Client: Which surface of the target does this antibody Fv cover?

Consultant: It covers several strands and adjoining loops of large ribosomal subunit protein bL21, a patch rich in lysines and acidic residues. All structures and outcomes here are computed predictions, and none comes from an assay.

Client: Here is the target sequence: MKKAVIVSGGHQFIVSEKETLKVDLVGDKKTLKFEPLMIIDGDNVKVGTPVVKDAVVEAKVIEESVKDDKVTSIRYKAKKRVNKKRGHRQQHSVIQITKIG

And here is the starting antibody: VH: QVQLVQSGAEVKKPGASVKVSCKASGYTLTNHNLHWVRQAPGQGLEWMGRIIPYNGDAKYAPRLQDRVTMTRDTSTSTVYMELSSLRSEDTAVYYCARLLKDLPQYWGQGTTVTVSS VL: DVVMTQSPLSLPVTLGQPASISCKSSQSLEWSKGYVFLNWFQQRPGQSPRRLIYEMTNRDSGVPDRFSGSGSGTDFTLKISRVEAEDVGVYYCMQDLYSPDTFGQGTRLEIK

Structure prediction before any mutation:
């Protein structure tokens, strides 16, 4: 399964095609393109300097702005920044990866 | 259960304004965008714009942007659409809707606005 | 704005027979290979619109499998394999790739 590392809103995500994720607000957009930091295709890994220049990760925006109904007991994708979850409700965009490559 | 309940029918004269309300229940208003779509009698659907209820930010269809304003009142879980300088061609049923690309959609019951002299 | 053109505008159909509705867009609606931002809506008499199909081929929840969508980047078809009485209404194609979202003019399906 091909994977990529992308940056959105200052956070890194490891993503696969068709994966749905919550990211920081992307604005009034229907579609997105990312320059990945890394492409992982089985044993074949391409590492960018800083981006993999001949690759693109494409996504569609499912919902431009969503706010979680639940208080902070539910972790979102960016676990590496745990201290950002001090009980604040934040808006996110919901996106789905449509293409890696 | 998600519901969008709109205000009642209105009759207006050309040059007036109309403000239609859409009350959300079954979810927290600020969690999702709301859209407005209208339908003139015997005609198709026209997207008018959307509002982000969390911060009040709105985007309008270019042909309407000089006449339409969308607002919200989070304390009453209500979104408003106001259309000014009404013309006879603004006679339509106005719908609010929670429109999502790959997820279930919810529509209000519609509000008939009649503009006649 | 992307123009969506439907045909026919009126479609009388015998109960139990198939129906087919065409929609053409003024621009390609394809994003990424395999993702086409074309939707089909149904509006029954006296009701709010209801989405039937999103991304050209995907049925929304609760939509019977007699409804199917197909097409290319600019030419699209909604098919009903066996028309039932509850299928009476107006059908719209809609694109949501370019802002603003735009609808076709509608196809009125009636039982003859």
């Amino acid at each position: 399964m091909k994977k990529a590392v992308i940056v959105s809103g200052g956070h890194q995500f490891i993503v696969s095609e068709k994966e749905t994720l919550k990211v920081d607000l992307v604005g009034d957009k229907k579609t997105l393109k990312f320059e990945p930091l890394m492409i992982i295709d089985g044993d074949n890994v391409k590492v960018g300097t800083p981006v993999v220049k001949d690759a693109v990760v494409e996504a569609k925006v499912i919902e431009e702005s969503v706010k979680d109904d639940k208080v902070t007991s539910i972790r979102y994708k960016a676990k590496k920044r745990v201290n950002k979850k001090r009980g604040h409700r934040q808006q996110h965009s919901v996106i789905q990866i449509t293409k890696i490559g | 259960q998600v519901q969008l309940v709109q205000s009642g029918a209105e009759v207006k004269k050309p040059g007036a304004s109309v403000k239609v309300s859409c009350k959300a229940s079954g979810y927290t208003l600020t969690n999702h965008n709301l859209h407005w779509v209208r339908q003139a009698p015997g005609q198709g659907l026209e997207w008018m714009g959307r509002i982000i209820p969390y911060n009040g930010d709105a985007k309008y269809a270019p042909r309407l942007q000089d006449r339409v304003t969308m607002t919200r009142d989070t304390s009453t879980s209500t979104v408003y659409m106001e259309l000014s300088s009404l013309r006879s061609e603004d006679t339509a049923v106005y719908y609010c809707a929670r429109l999502l690309k790959d997820l279930p959609q919810y529509w209000g019951q519609g509000t008939t606005v009649t503009v006649s002299s | 704005d992307v123009v969506m053109t439907q045909s026919p505008l009126s479609l009388p159909v015998t109960l139990g027979q198939p129906a087919s509705i065409s929609c053409k867009s003024s621009q390609s609606l394809e994003w990424s290979k395999g993702y086409v931002f074309l939707n089909w809506f149904q509006q029954r008499p006296g009701q709010s619109p209801r989405r039937l199909i999103y991304e050209m081929t995907n049925r929304d929840s609760g939509v019977p499998d007699r409804f199917s969508g197909s097409g290319s980047g600019t030419d699209f078809t909604l098919k009903i394999s066996r028309v039932e009485a509850e299928d009476v209404g107006v059908y719209y194609c809609m694109q949501d790739l370019y802002s603003p979202d735009t609808f076709g003019q509608g196809t009125r399906l009636e039982i003859k």

Consultant: I call the antibody's heavy and light chains HC and LC, and number each sequentially. Every mutant is compared with the parent sequence, meaning the best design so far.

Client: What happens with HC arginine 50 to tyrosine, in CDR-H2?

Consultant: Predicted affinity falls sharply. HC Arg50 forms a salt bridge with target Glu64, which a neutral tyrosine cannot replace. Losing the charge is a plausible cause, but the mutant cannot be placed reliably on the target, so its contacts are unknown. Arginine stays.

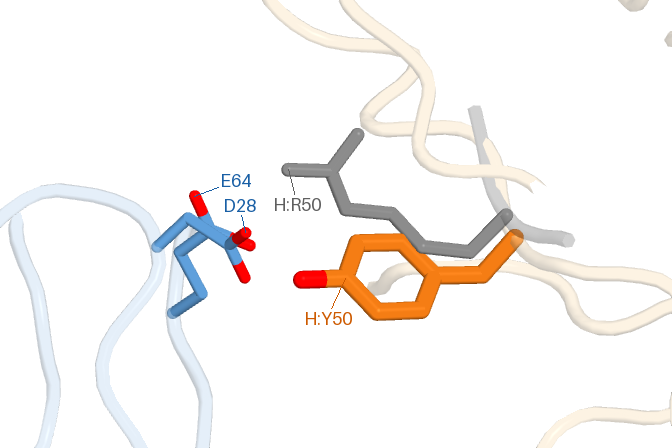
HC arginine 50 to tyrosine, overlaid on the parent's pose, with the old side chain gray, the new one orange, and target Asp28 and Glu64 blue. Only one of the repeated predictions is pictured each time, with dashes for its possible hydrogen bonds; the text follows the consensus of the predictions, so the two can differ.

Client: And LC tyrosine 35 to asparagine, in CDR-L1?

Consultant: It ranks about the same. The tyrosine lies against target Lys60 and Thr98, while the smaller asparagine keeps only Thr98. The ring's contact with the lysine therefore seems dispensable, though the parent sequence retains tyrosine.

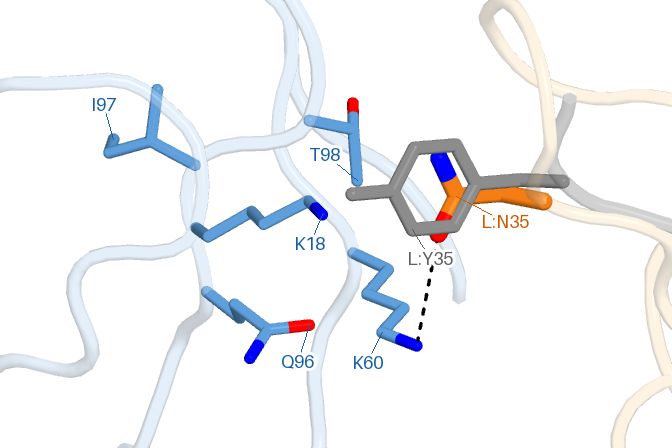
LC tyrosine 35 to asparagine, with target Lys60, Gln96 and Thr98.

Client: What about HC isoleucine 52 to arginine, in CDR-H2?

Consultant: Predicted affinity rises, and this becomes the parent sequence. Isoleucine rests against target Ser65, whereas arginine forms a salt bridge with target Glu64. Meanwhile HC Arg50 loses its own bridge to that glutamate, and HC Tyr54 loses contact with target Lys67. A long, positive side chain apparently suits this acidic spot well enough to offset both losses.

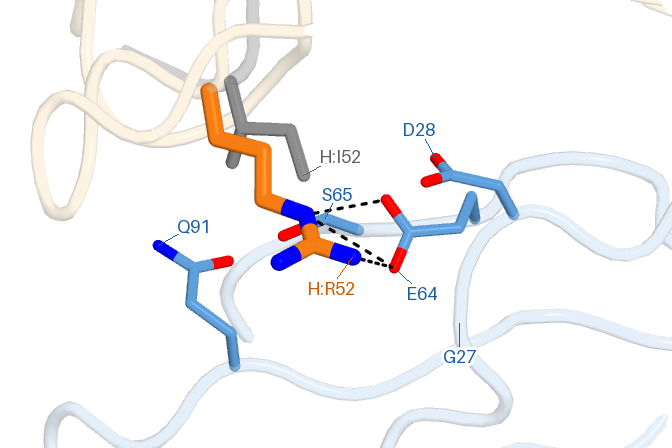
HC isoleucine 52 to arginine, with target Asp28, Glu64 and Ser65.

Client: How does LC serine 99 to arginine fare, in CDR-L3?

Consultant: Predicted affinity is essentially unchanged, so serine stays. Serine only grazes target Asp28 and Lys30. Arginine lies against both and pairs with the aspartate, but brings its positive charge near the lysine. HC Asn31 also loses a backbone hydrogen bond with target Lys67. The gains and costs may cancel.

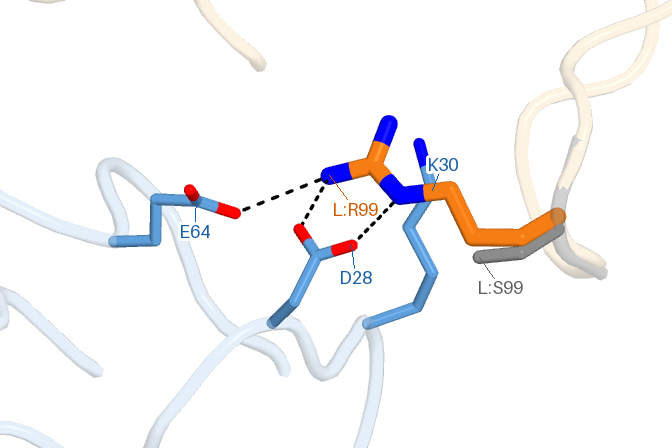
LC serine 99 to arginine, with target Asp28, Lys30 and Glu64.

Client: And LC aspartate 96 to asparagine, in the same loop?

Consultant: This mutant ranks worse and is dropped. Either residue only brushes target Lys30, though the aspartate's charge may attract it from a distance. Elsewhere, HC Thr30 gains a hydrogen bond to target Lys67 while HC Asn31 loses its backbone bond there, and HC Lys101 comes away from target Ile62. The contacts leave the cause uncertain.

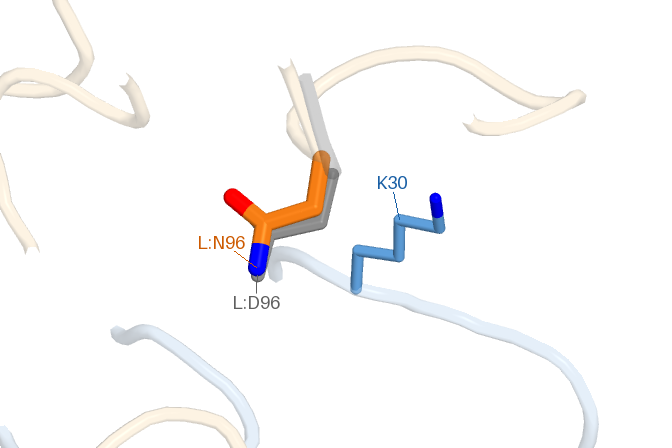
LC aspartate 96 to asparagine, with target Lys30.

Client: What does HC aspartate 102 to glutamate do, in CDR-H3?

Consultant: Predicted affinity rises, and the substitution is carried forward. Both acids form a salt bridge with target Lys60 and sit against target Ile62, so no new contact explains the gain. The extra methylene may let the same charge pair meet in a more relaxed geometry.

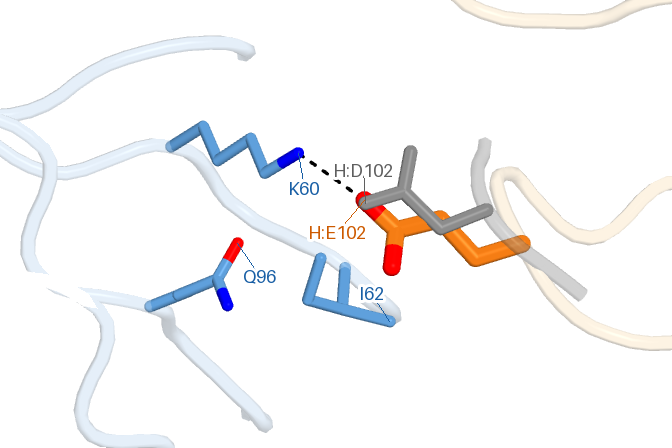
HC aspartate 102 to glutamate, with target Lys60, Ile62 and Gln96.

Client: And its neighbour, HC leucine 103 to arginine?

Consultant: The ranking hardly moves, and leucine remains. Leucine scarcely reaches target Glu63, while arginine makes a salt bridge to it. Charged groups must shed some water to pair, which may use up the benefit here.

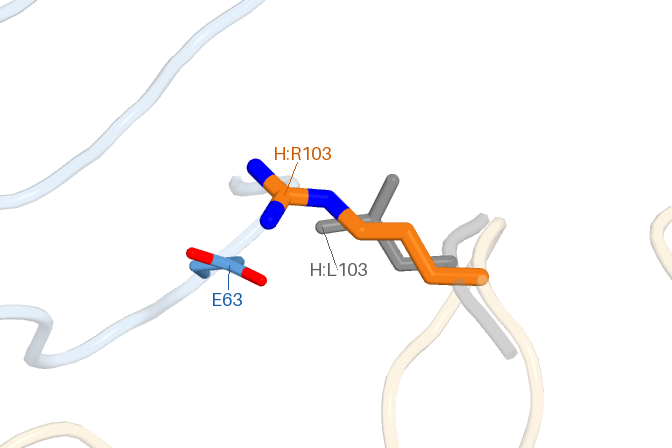
HC leucine 103 to arginine, with target Glu63.

Client: What if HC histidine 32 to asparagine, in CDR-H1, comes with LC glutamate 55 to threonine, in CDR-L2?

Consultant: The pair ranks far worse, and neither is kept. In the parent sequence, HC His32 hydrogen-bonds to target Glu63, and LC Glu55 lies against target Lys60 in a salt bridge. The mutant has no dependable bound structure, and this result alone cannot divide the blame.

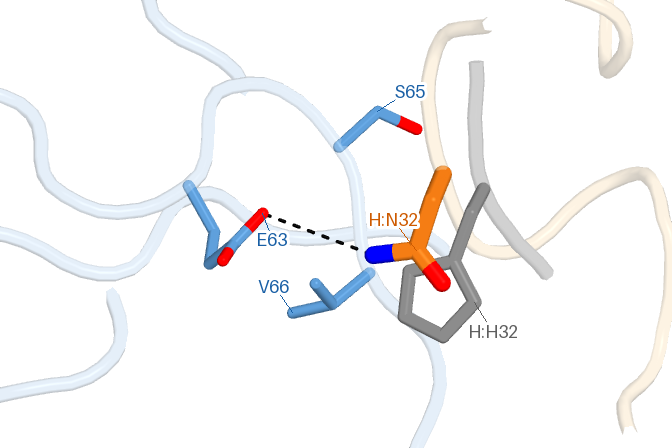
HC histidine 32 to asparagine in the double mutant, with target Glu63, Ser65 and Val66.

Client: What about HC histidine 32 to asparagine alone?

Consultant: Predicted affinity holds about level, and histidine stays. Asparagine gives up the bond to target Glu63 and only skims Ser65 and Val66, while HC Arg50 regains its bridge to target Glu64. This suggests that the double mutant suffers from losing LC Glu55, either in itself or in combination with this substitution.

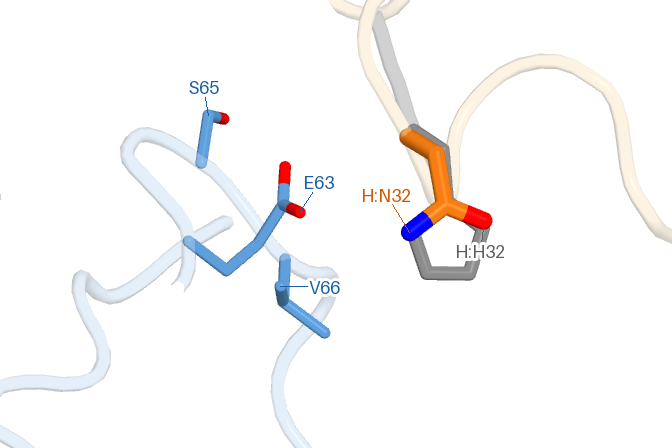
HC histidine 32 to asparagine alone, with target Glu63, Ser65 and Val66.

Client: How about HC leucine 103 to tryptophan?

Consultant: It ranks alongside the parent sequence and is not adopted. The large ring settles against target Glu63, which leucine hardly meets. HC His32, however, trades its hydrogen bond to that glutamate for contact with target Val66. As with arginine, more contact from this position brings no evident net benefit.

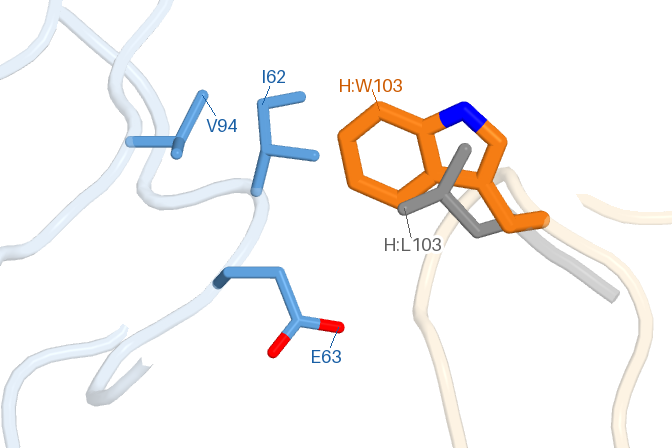
HC leucine 103 to tryptophan, with target Ile62, Glu63 and Val94.

Client: And LC glutamate 55 to aspartate?

Consultant: Predicted affinity falls, so glutamate is retained. Aspartate keeps the salt bridge with target Lys60 but no longer nestles against that residue. Reach seems to matter as well as charge, which also fits the result for the double mutant carrying a short, neutral threonine here.

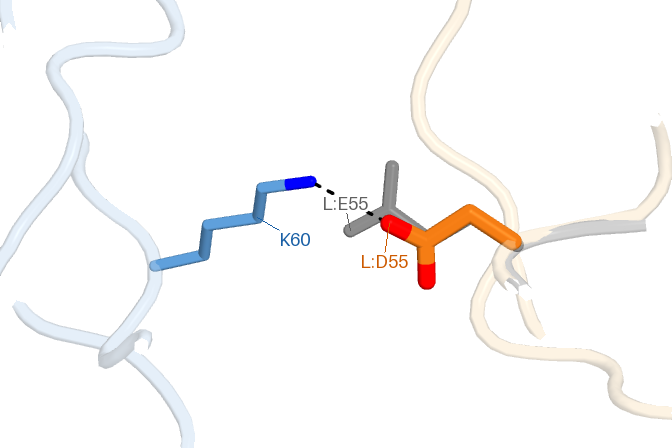
LC glutamate 55 to aspartate, with target Lys60.

Client: What does LC serine 99 to arginine do now that the parent sequence has HC Glu102?

Consultant: This time it ranks better and is carried forward. Where serine just brushes target Lys30, arginine again lies against it, like charges close together, and bridges to target Asp28. Now no contact is lost elsewhere. That may account for the difference, and it shows why a substitution must be judged in its background.

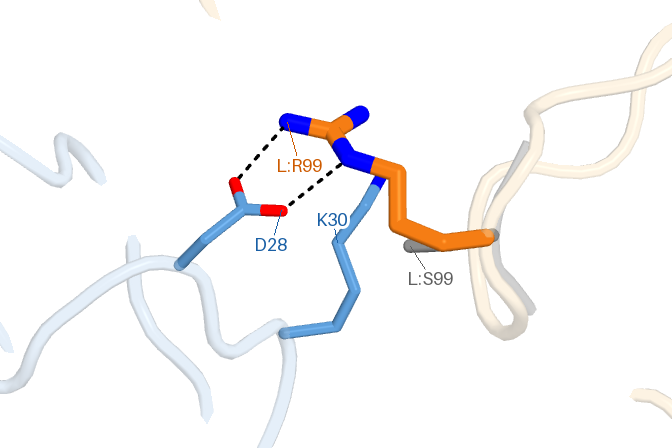
LC serine 99 to arginine, with target Asp28 and Lys30.

Client: What about HC threonine 30 to serine, in CDR-H1, with LC phenylalanine 37 to histidine, in CDR-L1?

Consultant: There is a large fall in predicted affinity, and the parent sequence stands. HC Thr30 hydrogen-bonds through backbone to target Gln91, and LC Phe37 presses against target Thr31 and Lys60. No trustworthy placement emerges for the mutant. Serine could preserve a backbone bond, so the smaller, more polar ring is the likelier cause, but neither substitution appears alone.

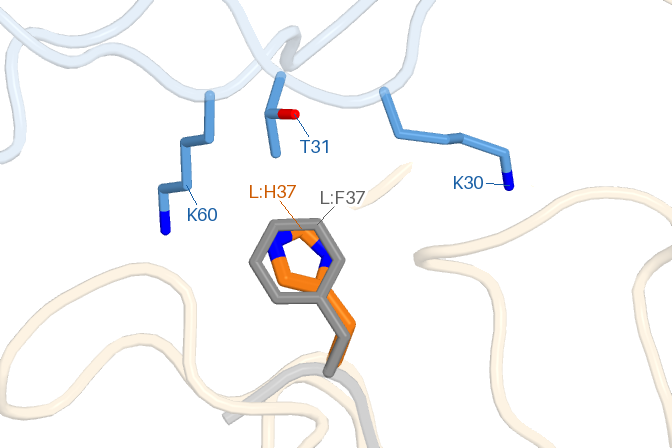
LC phenylalanine 37 to histidine, overlaid on the parent's pose, with target Lys30, Thr31 and Lys60.

Client: And HC tyrosine 54 to alanine with HC asparagine 55 to aspartate, both in CDR-H2?

Consultant: Together they rank better, and both enter the parent sequence. Tyrosine contacts target Gln91, while alanine fits against both Gln91 and Lys67. Aspartate adds a hydrogen bond to target Gln91, where asparagine has no lasting partner. Against that, HC Thr30 loses its bond to this glutamine, HC Lys101 leaves target Ile62, and HC Asp57 nears the similarly charged target Glu64. Less bulk may let the loop sit closer, but the credit belongs to the pair.

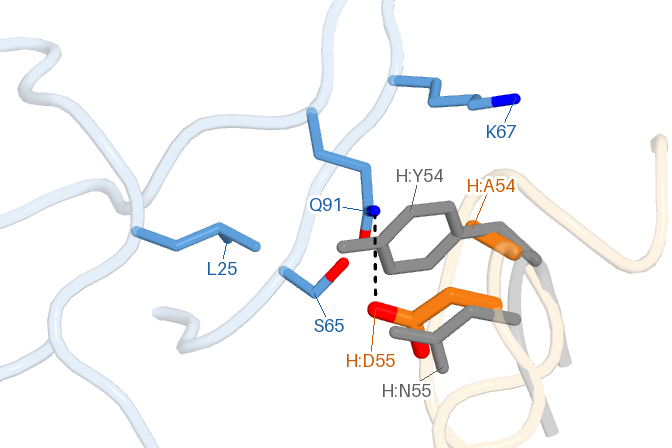
HC tyrosine 54 to alanine and asparagine 55 to aspartate, with target Ser65, Lys67 and Gln91.

Client: What follows from LC arginine 99 to tryptophan?

Consultant: Predicted affinity falls, and arginine stays. Tryptophan finds no stable contact, giving up the bridge to target Asp28 and the packing against Lys30. HC Arg50 also loses its packing against that aspartate. HC Lys59 bridges to it instead, HC Lys101 returns to target Ile62, and HC Asp57 parts from target Glu64, but these changes apparently do not compensate.

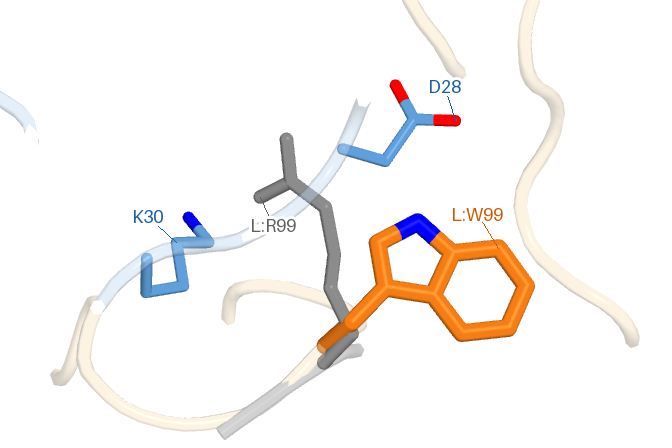
LC arginine 99 to tryptophan, with target Asp28 and Lys30.

Client: And LC arginine 99 back to serine?

Consultant: The reversion ranks worse and is set aside. Serine makes only glancing contact with target Asp28 and Lys30, with no salt bridge. HC Arg50, Asp57 and Lys101 change contacts as they do with tryptophan. Since both a small and a bulky neutral residue fall short, arginine's charge and reach probably matter in this background.

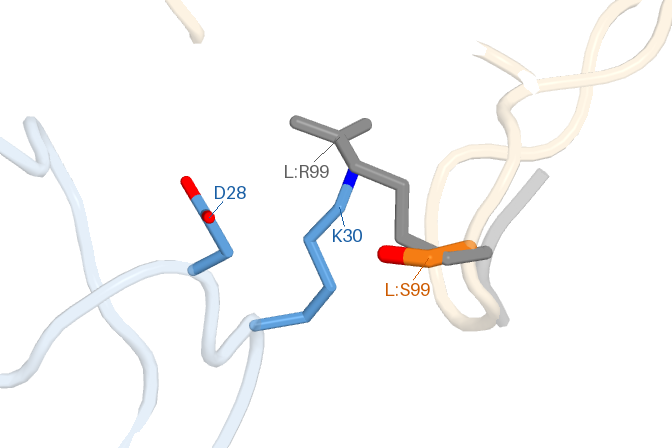
LC arginine 99 to serine, with target Asp28 and Lys30.

Client: Which design ranks best overall?

Consultant: The one carrying HC Arg52, Ala54, Asp55 and Glu102 together with LC Arg99. It ranks far better than the start, and its interface is predicted with confidence.

Its sequence is: VH: QVQLVQSGAEVKKPGASVKVSCKASGYTLTNHNLHWVRQAPGQGLEWMGRIRPADGDAKYAPRLQDRVTMTRDTSTSTVYMELSSLRSEDTAVYYCARLLKELPQYWGQGTTVTVSS VL: DVVMTQSPLSLPVTLGQPASISCKSSQSLEWSKGYVFLNWFQQRPGQSPRRLIYEMTNRDSGVPDRFSGSGSGTDFTLKISRVEAEDVGVYYCMQDLYRPDTFGQGTRLEIK

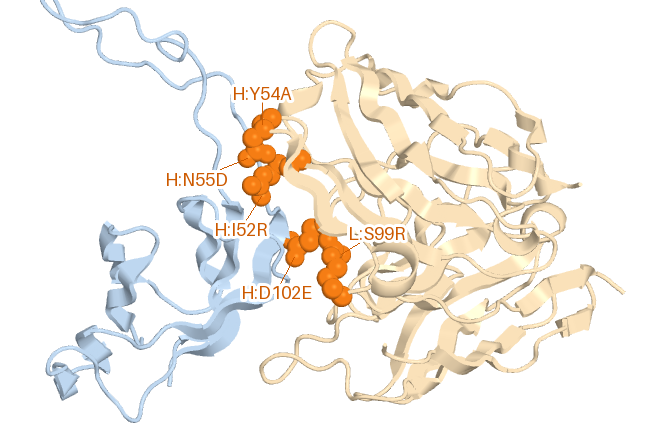
The whole final complex, with the target pale blue, the antibody pale orange, and side chains that differ from the start as orange spheres.

Client: So what does this target want from a binder?

Consultant: The predictions favor long, charged side chains opposite particular target charges. On the acidic loops, HC Arg52 pairs with target Glu64, LC Arg99 with target Asp28, and HC Arg50 with both. At target Lys60, they favor glutamate over aspartate at both HC 102 and LC 55.

Aromatic residues cover the strands. LC Phe37 looks worth keeping, and LC Trp31 makes broad contact, although no mutant probes it. Near target Lys67 and Gln91, the favored combination is a small residue at HC 54 with aspartate at HC 55.

The predictions argue against tyrosine at HC 50, neutral replacements for LC Arg99 or Asp96, shortening LC Glu55, and combining LC His37 with HC Ser30. HC 32, HC 103 and LC 35 tolerate the single substitutions tried without gaining from them, even when a salt bridge is added, so a charge pair's predicted value depends on where it sits.